# Nanobody mutations against acylphosphatase

Target, acylphosphatase: MTGPFAHNSVCKISLSSNFLSTLKMSSGSSSTSAKTVNVRVKGVVQGVFYRKWTAENAQQLGLKGWVRNRRDGTVEAVISGDPKSVDDMLQRCKRGPPAAVVTGVDINPTQEAVGQTFDLKPTQ

Starting nanobody, numbered sequentially along the chain: QVQLQESGGGLVQAGGSLRLSCAASGSTGIFNAMGWYRQAPGKQREFVAISNGGRTYYAGSVKGRFTISRDNAKNTVYLQMNSLEPEDTAVYYCNVADDYGEYWGQGTQVTVSA

The two are predicted to dock like this:
């Protein structure tokens, strides 16, 4: 009988009494779901520490996702976490690091899955 | 390791001029961006000017009075400050950046007396 950690998938489907766990959703509970956005930063934003600055700020805010340069000269990020923290990060992105000249920030909701960290990705 | 050497600060009367210099060394290449920030007593550090990709950008309060330039062969950025006003009194910081890092100088004091 496989417990919660045993996935003897095909041959022993009902090996654990744990499979009948009921997740109760009560009306008295409050929860905050993560906000996830795709961000495209325009301007003089490459070669000015923008990606590393983004990762540092996102980490300080407890946010997950990634950032990369795009071949069209923009910086693209996916930023996920607490909605207030995401909104804070978005305001920071409008300014950027000291050497950046930001002329626009396009923000779009997304359902993209993100990992447990905030990553720097290679240029695409 | 990157080192920044600032020079050219000092005391000047209102209406006068100063030229700041900042030489960057210890880099494997030329920085994409080189520029200047300043911090007056009791205020936050504020943007002054930056040179990146052959383009220049200025804070509104200094546009027309300050000119940024750079010498890529010497990896050096300059700030020509003309028509100085007492409100320009601050510590001026060199700032340089590329994809891999950003770096700050130690600052040079500029004092403009009335």
């Amino acid at each position: 009988m496989t417990g919660p950690f045993a996935h003897n998938s095909v041959c022993k489907i009902s090996l654990s009494s744990n499979f009948l766990s009921t997740l109760k959703m009560s009306s008295g509970s409050s929860s905050t779901s993560a906000k996830t956005v795709n961000v495209r930063v325009k301007g003089v934003v490459q070669g000015v520490f923008y990606r590393k600055w983004t990762a540092e700020n996102a980490q300080q805010l407890g946010l997950k996702g990634w950032v990369r340069n795009r071949r069209d000269g923009t910086v693209e990020a996916v930023i996920s976490g607490d909605p207030k923290s995401v909104d804070d990060m978005l305001q920071r992105c409008k300014r950027g690091p000291p050497a950046a000249v930001v002329t626009g920030v396009d923000i779009n909701p997304t359902q993209e899955a993100v990992g447990q960290t905030f990553d720097l990705k290679p240029t695409q | 390791q990157v080192q920044l050497q600032e020079s050219g600060g000092g005391l000047v009367q209102a209406g006068g001029s100063l030229r700041l210099s900042c030489a960057a060394s210890g880099s494997t290449g030329i920085f994409n961006a080189m520029g200047w920030y300043r911090q007056a007593p009791g205020k936050q550090r504020e943007f002054v000017a930056i040179s990146n990709g052959g383009r220049t950008y200025y804070a509104g309060s200094v546009k027309g009075r300050f000119t940024i330039s750079r010498d890529n062969a010497k990896n050096t950025v300059y700030l020509q400050m003309n028509s100085l006003e007492p409100e320009d009194t601050a510590v001026y910081y060199c700032n340089v950046a590329d994809d891999y890092g950003e770096y700050w100088g130690q600052g040079t004091q500029v004092t403009v007396s009335a």

All structures and binding outcomes below are computational predictions, and none comes from a laboratory measurement.

## Trial 1: p.Asn52Asp/p.Asp99Asn

Binder Asn52 in CDR2 grazes target Gln46, and binder Asp99 in CDR3 lies just within reach of target Arg51. Swapping their amide and acid groups is predicted to destabilize the complex relative to the starting design. The variant has no reliable docking position. Removing a negative charge near the arginine may contribute, but the two effects cannot be separated.

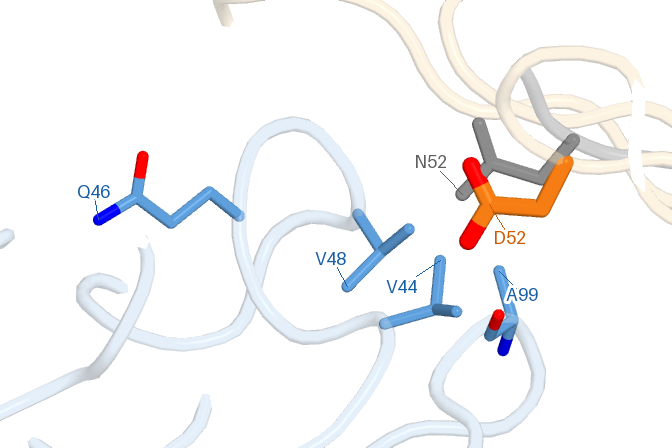
p.Asn52Asp on the earlier design's pose near target Val44, Gln46 and Val48, with the old side chain gray, the new one orange and target residues blue. These views use one predicted model apiece and draw its polar contacts as dashes; a bond that most other predictions lack is treated as absent in the text.

## Trial 2: p.Ile50Phe

Binder Ile50 in CDR2 has no consistent contact with the target. Phenylalanine here is predicted to destabilize the complex, and the binding mode is uncertain. The contacts offer no explanation, although a rigid ring may fit poorly where a branched aliphatic chain sat.

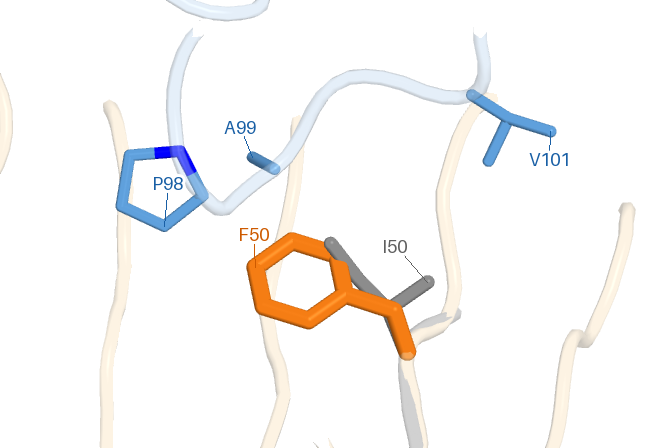
p.Ile50Phe on the earlier design's pose, with target Pro98, Ala99 and Val101.

## Trial 3: p.Asp99Tyr

This mutation alters only binder Asp99, at the fringe of target Arg51. The prediction is a less stable complex with no well-defined arrangement. Tyrosine is bulky and neutral, so it probably cannot replace a carboxylate beside a positive side chain.

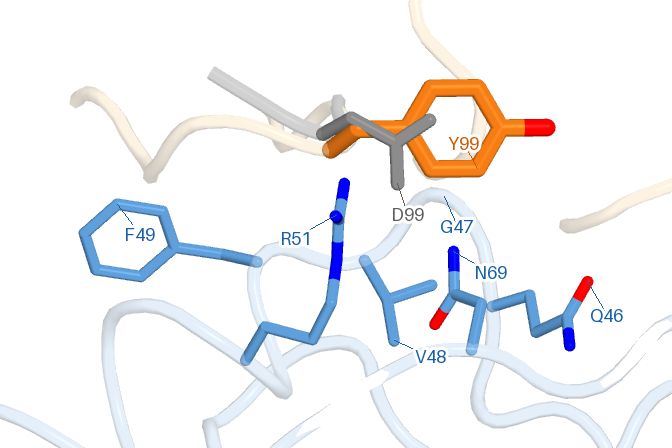
p.Asp99Tyr on the earlier design's pose, with target Gly47, Phe49, Arg51 and Asn69.

## Trial 4: p.Ile50Leu

Binder Ile50, which lacks a persistent target partner, is exchanged for its isomer leucine. The change is predicted to destabilize the complex and yields no dependable pose. Since size and hydrophobicity are preserved, isoleucine's branching next to the backbone may matter, which would also fit the phenylalanine result.

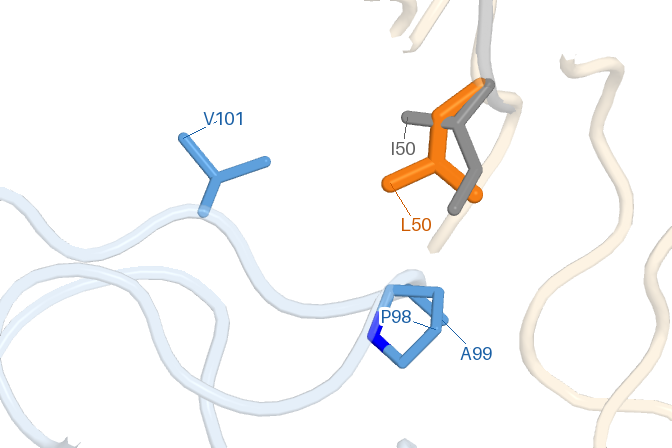
p.Ile50Leu on the earlier design's pose, with target Pro98, Ala99 and Val101.

## Trial 5: p.Asp99Thr/p.Glu102Leu

Both mutations remove an acid from CDR3: Asp99 skirts target Arg51, while Glu102 rests against target Phe49. Together they are predicted to destabilize the complex, and the binder cannot be placed reliably. The result resembles the earlier losses of Asp99, so it says little about leucine at binder position 102.

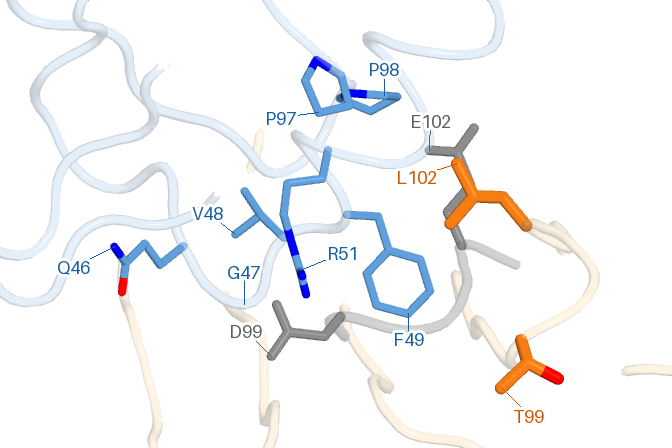
p.Asp99Thr/p.Glu102Leu with target Gly47, Phe49, Arg51 and Pro98.

## Trial 6: p.Glu102Met

Here binder Glu102, lying against target Phe49, changes alone. Methionine is predicted to stabilize the complex, and the variant becomes the best design so far. The binder repositions, with Met102 contacting both Phe49 and Pro98 in the target's loops. A flexible, nonpolar chain likely suits these rings better than a carboxylate, which is costly to remove from water.

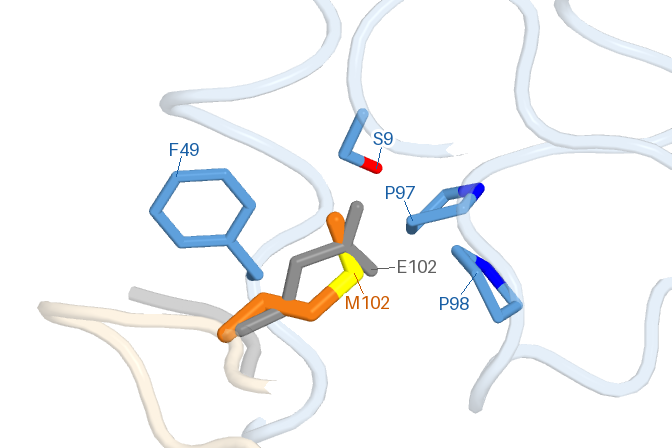
p.Glu102Met with target Phe49, Pro97 and Pro98, the old binder laid onto the new pose.

## Trial 7: p.Met102Ile

Binder Met102, in contact with target Phe49 and Pro98, gives way to another hydrophobic residue. Isoleucine is predicted to destabilize the complex. It reaches the same partners in a shifted pose, so the contacts alone do not explain the difference. Methionine's longer, unbranched chain may conform more closely to the rings.

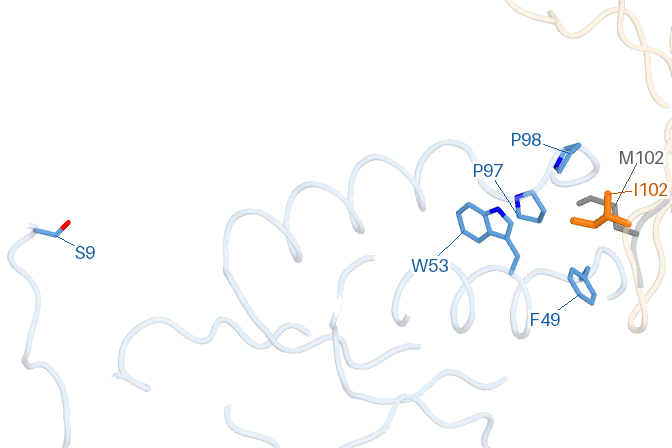
p.Met102Ile with target Phe49, Trp53 and Pro98.

## Trial 8: p.Gly101Arg

Binder Gly101 in CDR3 only brushes target Phe49. Arginine is predicted to destabilize the complex severely, leaving no credible docked structure. One possible cause is its positive charge, brought toward a target surface that already carries Arg51 and Lys52.

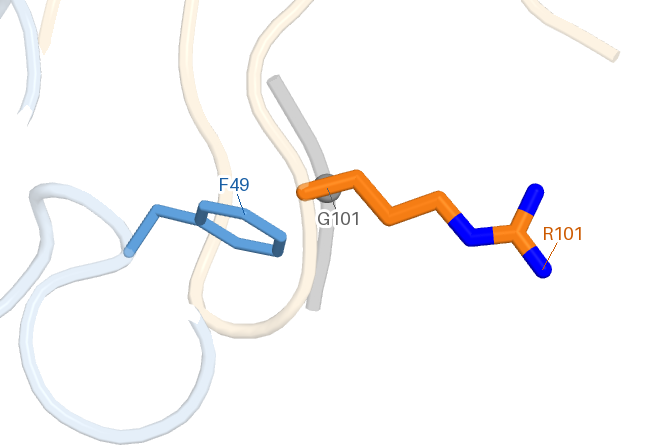
p.Gly101Arg on the earlier design's pose, with target Phe49.

## Trial 9: p.Asp99Pro

In the best design so far, binder Asp99 hydrogen bonds to the backbone of target Gly47 and forms a salt bridge with target Arg51. A large destabilization is predicted for proline, and the pose is unresolved. Proline's side chain can make neither interaction, and its ring may also distort CDR3.

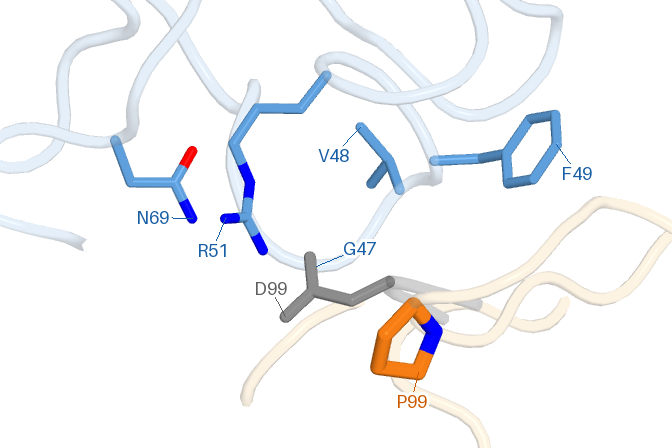
p.Asp99Pro on the earlier design's pose, with target Gly47, Arg51 and Asn69.

## Trial 10: p.Asn95Leu/p.Tyr100Asp

Binder Asn95, at the base of CDR3, makes marginal contact with target Pro98 and Ala99, as binder Tyr100 does with target Phe49 and Lys52. The pair of mutations is predicted to stabilize the complex greatly, and both are carried forward.

In the altered pose, Leu95 nestles against target Pro98 and Ala99. Asp100 forms a salt bridge with Lys52 on the target helix and also hydrogen bonds to it through the binder backbone. Each new residue matches its surroundings, one nonpolar and the other positive, but their separate contributions are unknown.

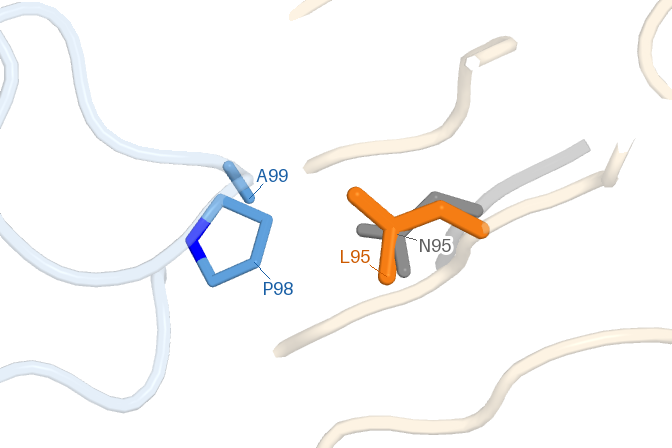
p.Asn95Leu with target Pro98 and Ala99.

## Trial 11: p.Ala97Leu/p.Asp99Ile

In CDR3, Ala97 sits against target Val48, and Asp99 hydrogen bonds to the backbone of target Gly47. This more hydrophobic combination is predicted to destabilize the complex markedly. No trustworthy pose emerges. Leucine may crowd a space that fits a methyl group, and isoleucine has no polar side-chain atoms; either could be responsible.

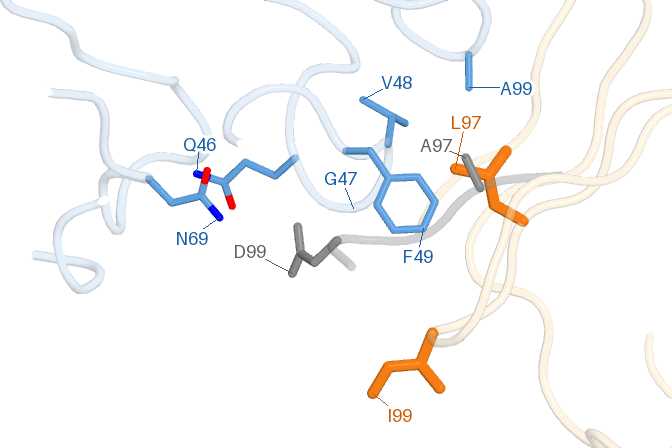
p.Ala97Leu/p.Asp99Ile with target Gly47, Val48 and Phe49.

## Trial 12: p.Asn32Thr

Binder Asn32 in CDR1 lies against target Gly47. With threonine, the predicted stability of the complex is essentially unchanged, and asparagine is retained. Thr32 keeps the contact despite a shift in pose, suggesting that either small polar residue is tolerated.

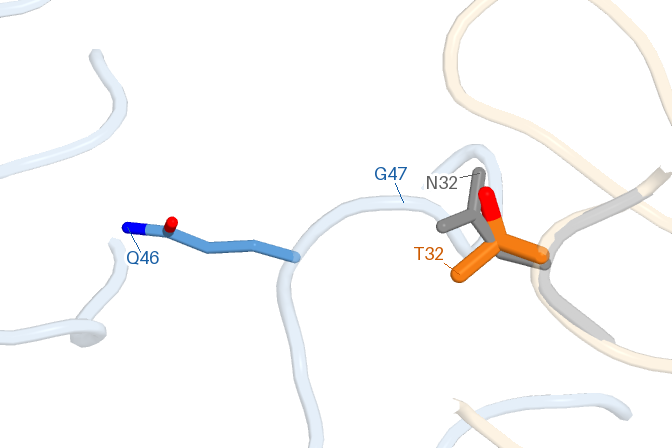
p.Asn32Thr with target Gln46 and Gly47.

## Trial 13: p.Ala33Ser/p.Gly101Leu

Binder Ala33 in CDR1 lightly contacts target Gly47, Val48 and Ala99, while binder Gly101 grazes target Phe49. The double mutation is predicted to destabilize the complex. The binder moves, Ser33 hydrogen bonds to the backbone of target Gly47, and binder Asp99 gains a hydrogen bond to target Asn69. Leu101 remains peripheral to target Phe49. These contacts do not account for the loss, and they show that added hydrogen bonds need not improve a prediction.

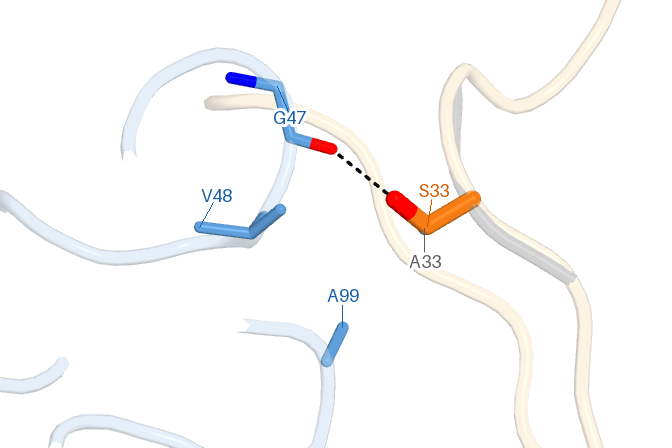
p.Ala33Ser with target Gly47, Val48 and Ala99, the old binder laid onto the new pose.

## Trial 14: p.Asp99Glu/p.Gly101Phe

Binder Asp99 is hydrogen bonded to the backbone of target Gly47, and binder Gly101 is at the edge of target Phe49. Lengthening the acid and adding a ring is predicted to stabilize the complex, giving a new best design so far.

The pose adjusts, and Glu99 keeps the hydrogen bond while pressing against target Gly47, pairing with target Arg51 and hydrogen bonding to target Asn69. Binder Asp100 also settles against target Lys52, whereas Phe101 only skims target Phe49. Glutamate's extra reach is a plausible explanation, although neither mutation is tested alone.

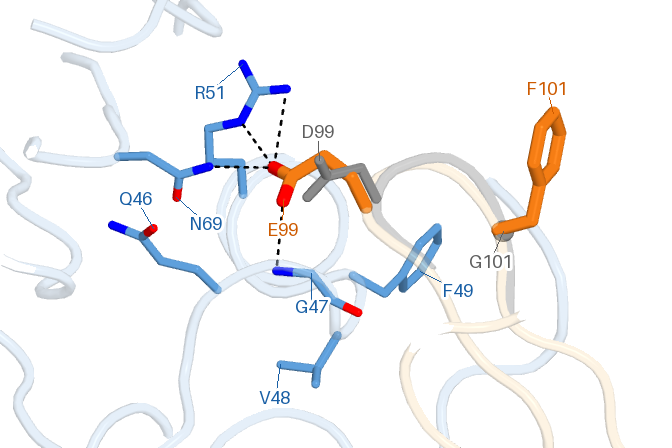
p.Asp99Glu/p.Gly101Phe with target Gly47, Phe49, Arg51 and Asn69, the old binder laid onto the new pose.

## Trial 15: p.Asn52Val

Binder Asn52 now rests on Val44, in a target strand. Valine is predicted to stabilize the complex and is carried forward. Val52 contacts the same partner, and a hydrocarbon chain probably suits it better than an amide does. Elsewhere, binder Asn32 gains a hydrogen bond to the backbone of target Gly47, while binder Asp100 loses its close packing against target Lys52.

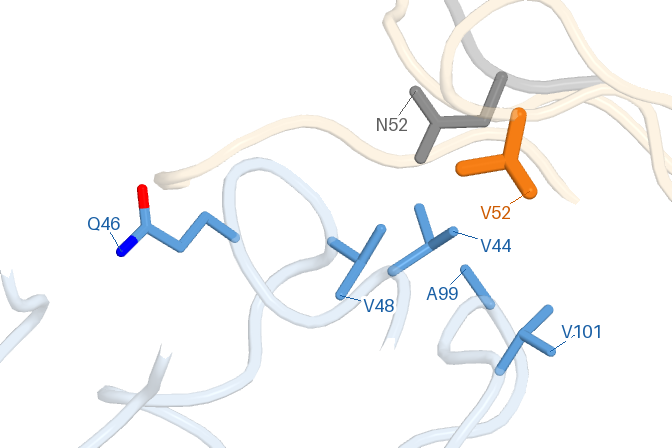
p.Asn52Val with target Val44, Gln46 and Val48.

## Trial 16: p.Glu99Val/p.Asp100Glu

Binder Glu99 engages target Gly47, Arg51 and Asn69, and the backbone of binder Asp100 hydrogen bonds to target Lys52. Replacing both is predicted to destabilize the complex substantially. Val99 retains only a faint contact with target Phe49, and Glu100 merely grazes target Phe49 and Lys52. Loss of the polar network is the likely cause, and an acid at the neighboring position does not appear to compensate.

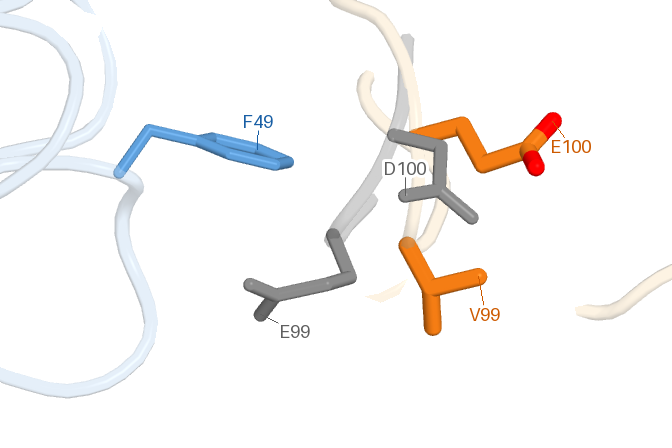
p.Glu99Val/p.Asp100Glu with target Phe49, the old binder laid onto the new pose.

## Trial 17: p.Glu99Ile

This mutation changes only binder Glu99, with its salt bridge to target Arg51 and hydrogen bonds to target Gly47 and Asn69. Isoleucine is predicted to destabilize the complex, so glutamate stays. Ile99 makes only slight contact with target Gly47, Phe49 and Arg51. Nonpolar bulk apparently cannot substitute for the carboxylate.

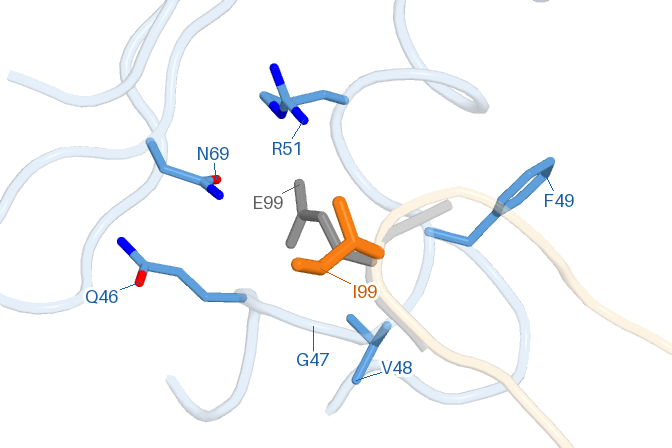
p.Glu99Ile with target Gly47, Phe49, Arg51 and Asn69.

## Final design

The best design overall comes from trial 15 and carries p.Asn52Val/p.Asn95Leu/p.Asp99Glu/p.Tyr100Asp/p.Gly101Phe/p.Glu102Met. Its complex is predicted to be far more stable than the starting one, and its interface is modelled with confidence.

Final sequence: QVQLQESGGGLVQAGGSLRLSCAASGSTGIFNAMGWYRQAPGKQREFVAISVGGRTYYAGSVKGRFTISRDNAKNTVYLQMNSLEPEDTAVYYCLVADEDFMYWGQGTQVTVSA

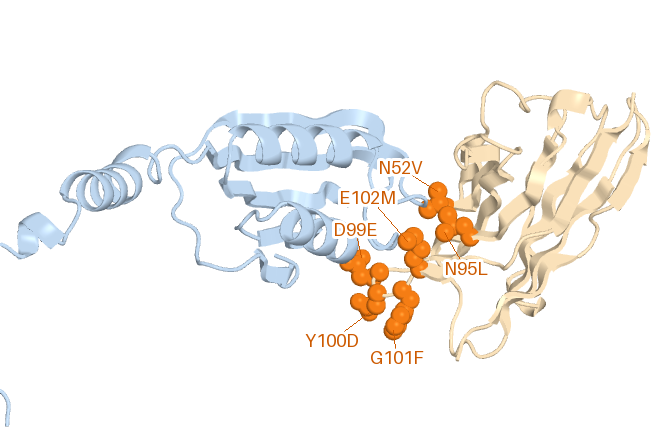
The final complex, with the target pale blue, the binder pale orange and side chains that differ from the start as orange spheres.

## What the predictions favor for this target

The predictions most consistently favor an acid at binder position 99, where glutamate links the target's Gly47 backbone, Arg51 and Asn69. Every variant with a neutral residue there fares worse. Binder Asp100 sits beside target Lys52, though in the final model it is the backbone that makes the hydrogen bond. The target's 46–49 loop offers further backbone partners: Gln46 and Gly47 for binder Asn32, and Phe49 for the backbone of binder Asp98.

Around these polar contacts, the models favor well-fitted nonpolar side chains. Target Pro98 is enclosed by binder Leu95, Met102 and the framework residues Trp104 and Tyr37, the last also hydrogen bonding to its backbone. Met102 additionally covers target Phe49, while Leu95 and Ile50 meet target Ala99. The target's valines are matched by binder Val52 at Val44, Ala97 at Val48 and Tyr57 at Val101.

The predictions argue against removing the acid at binder position 99, placing arginine at 101, replacing Ile50 with leucine or phenylalanine, and using glutamate or isoleucine instead of Met102. Evidence for Leu95, Asp100 and Phe101, for glutamate over aspartate at 99, and against Leu97 and Ser33 is less direct, because each arises only in a paired mutation.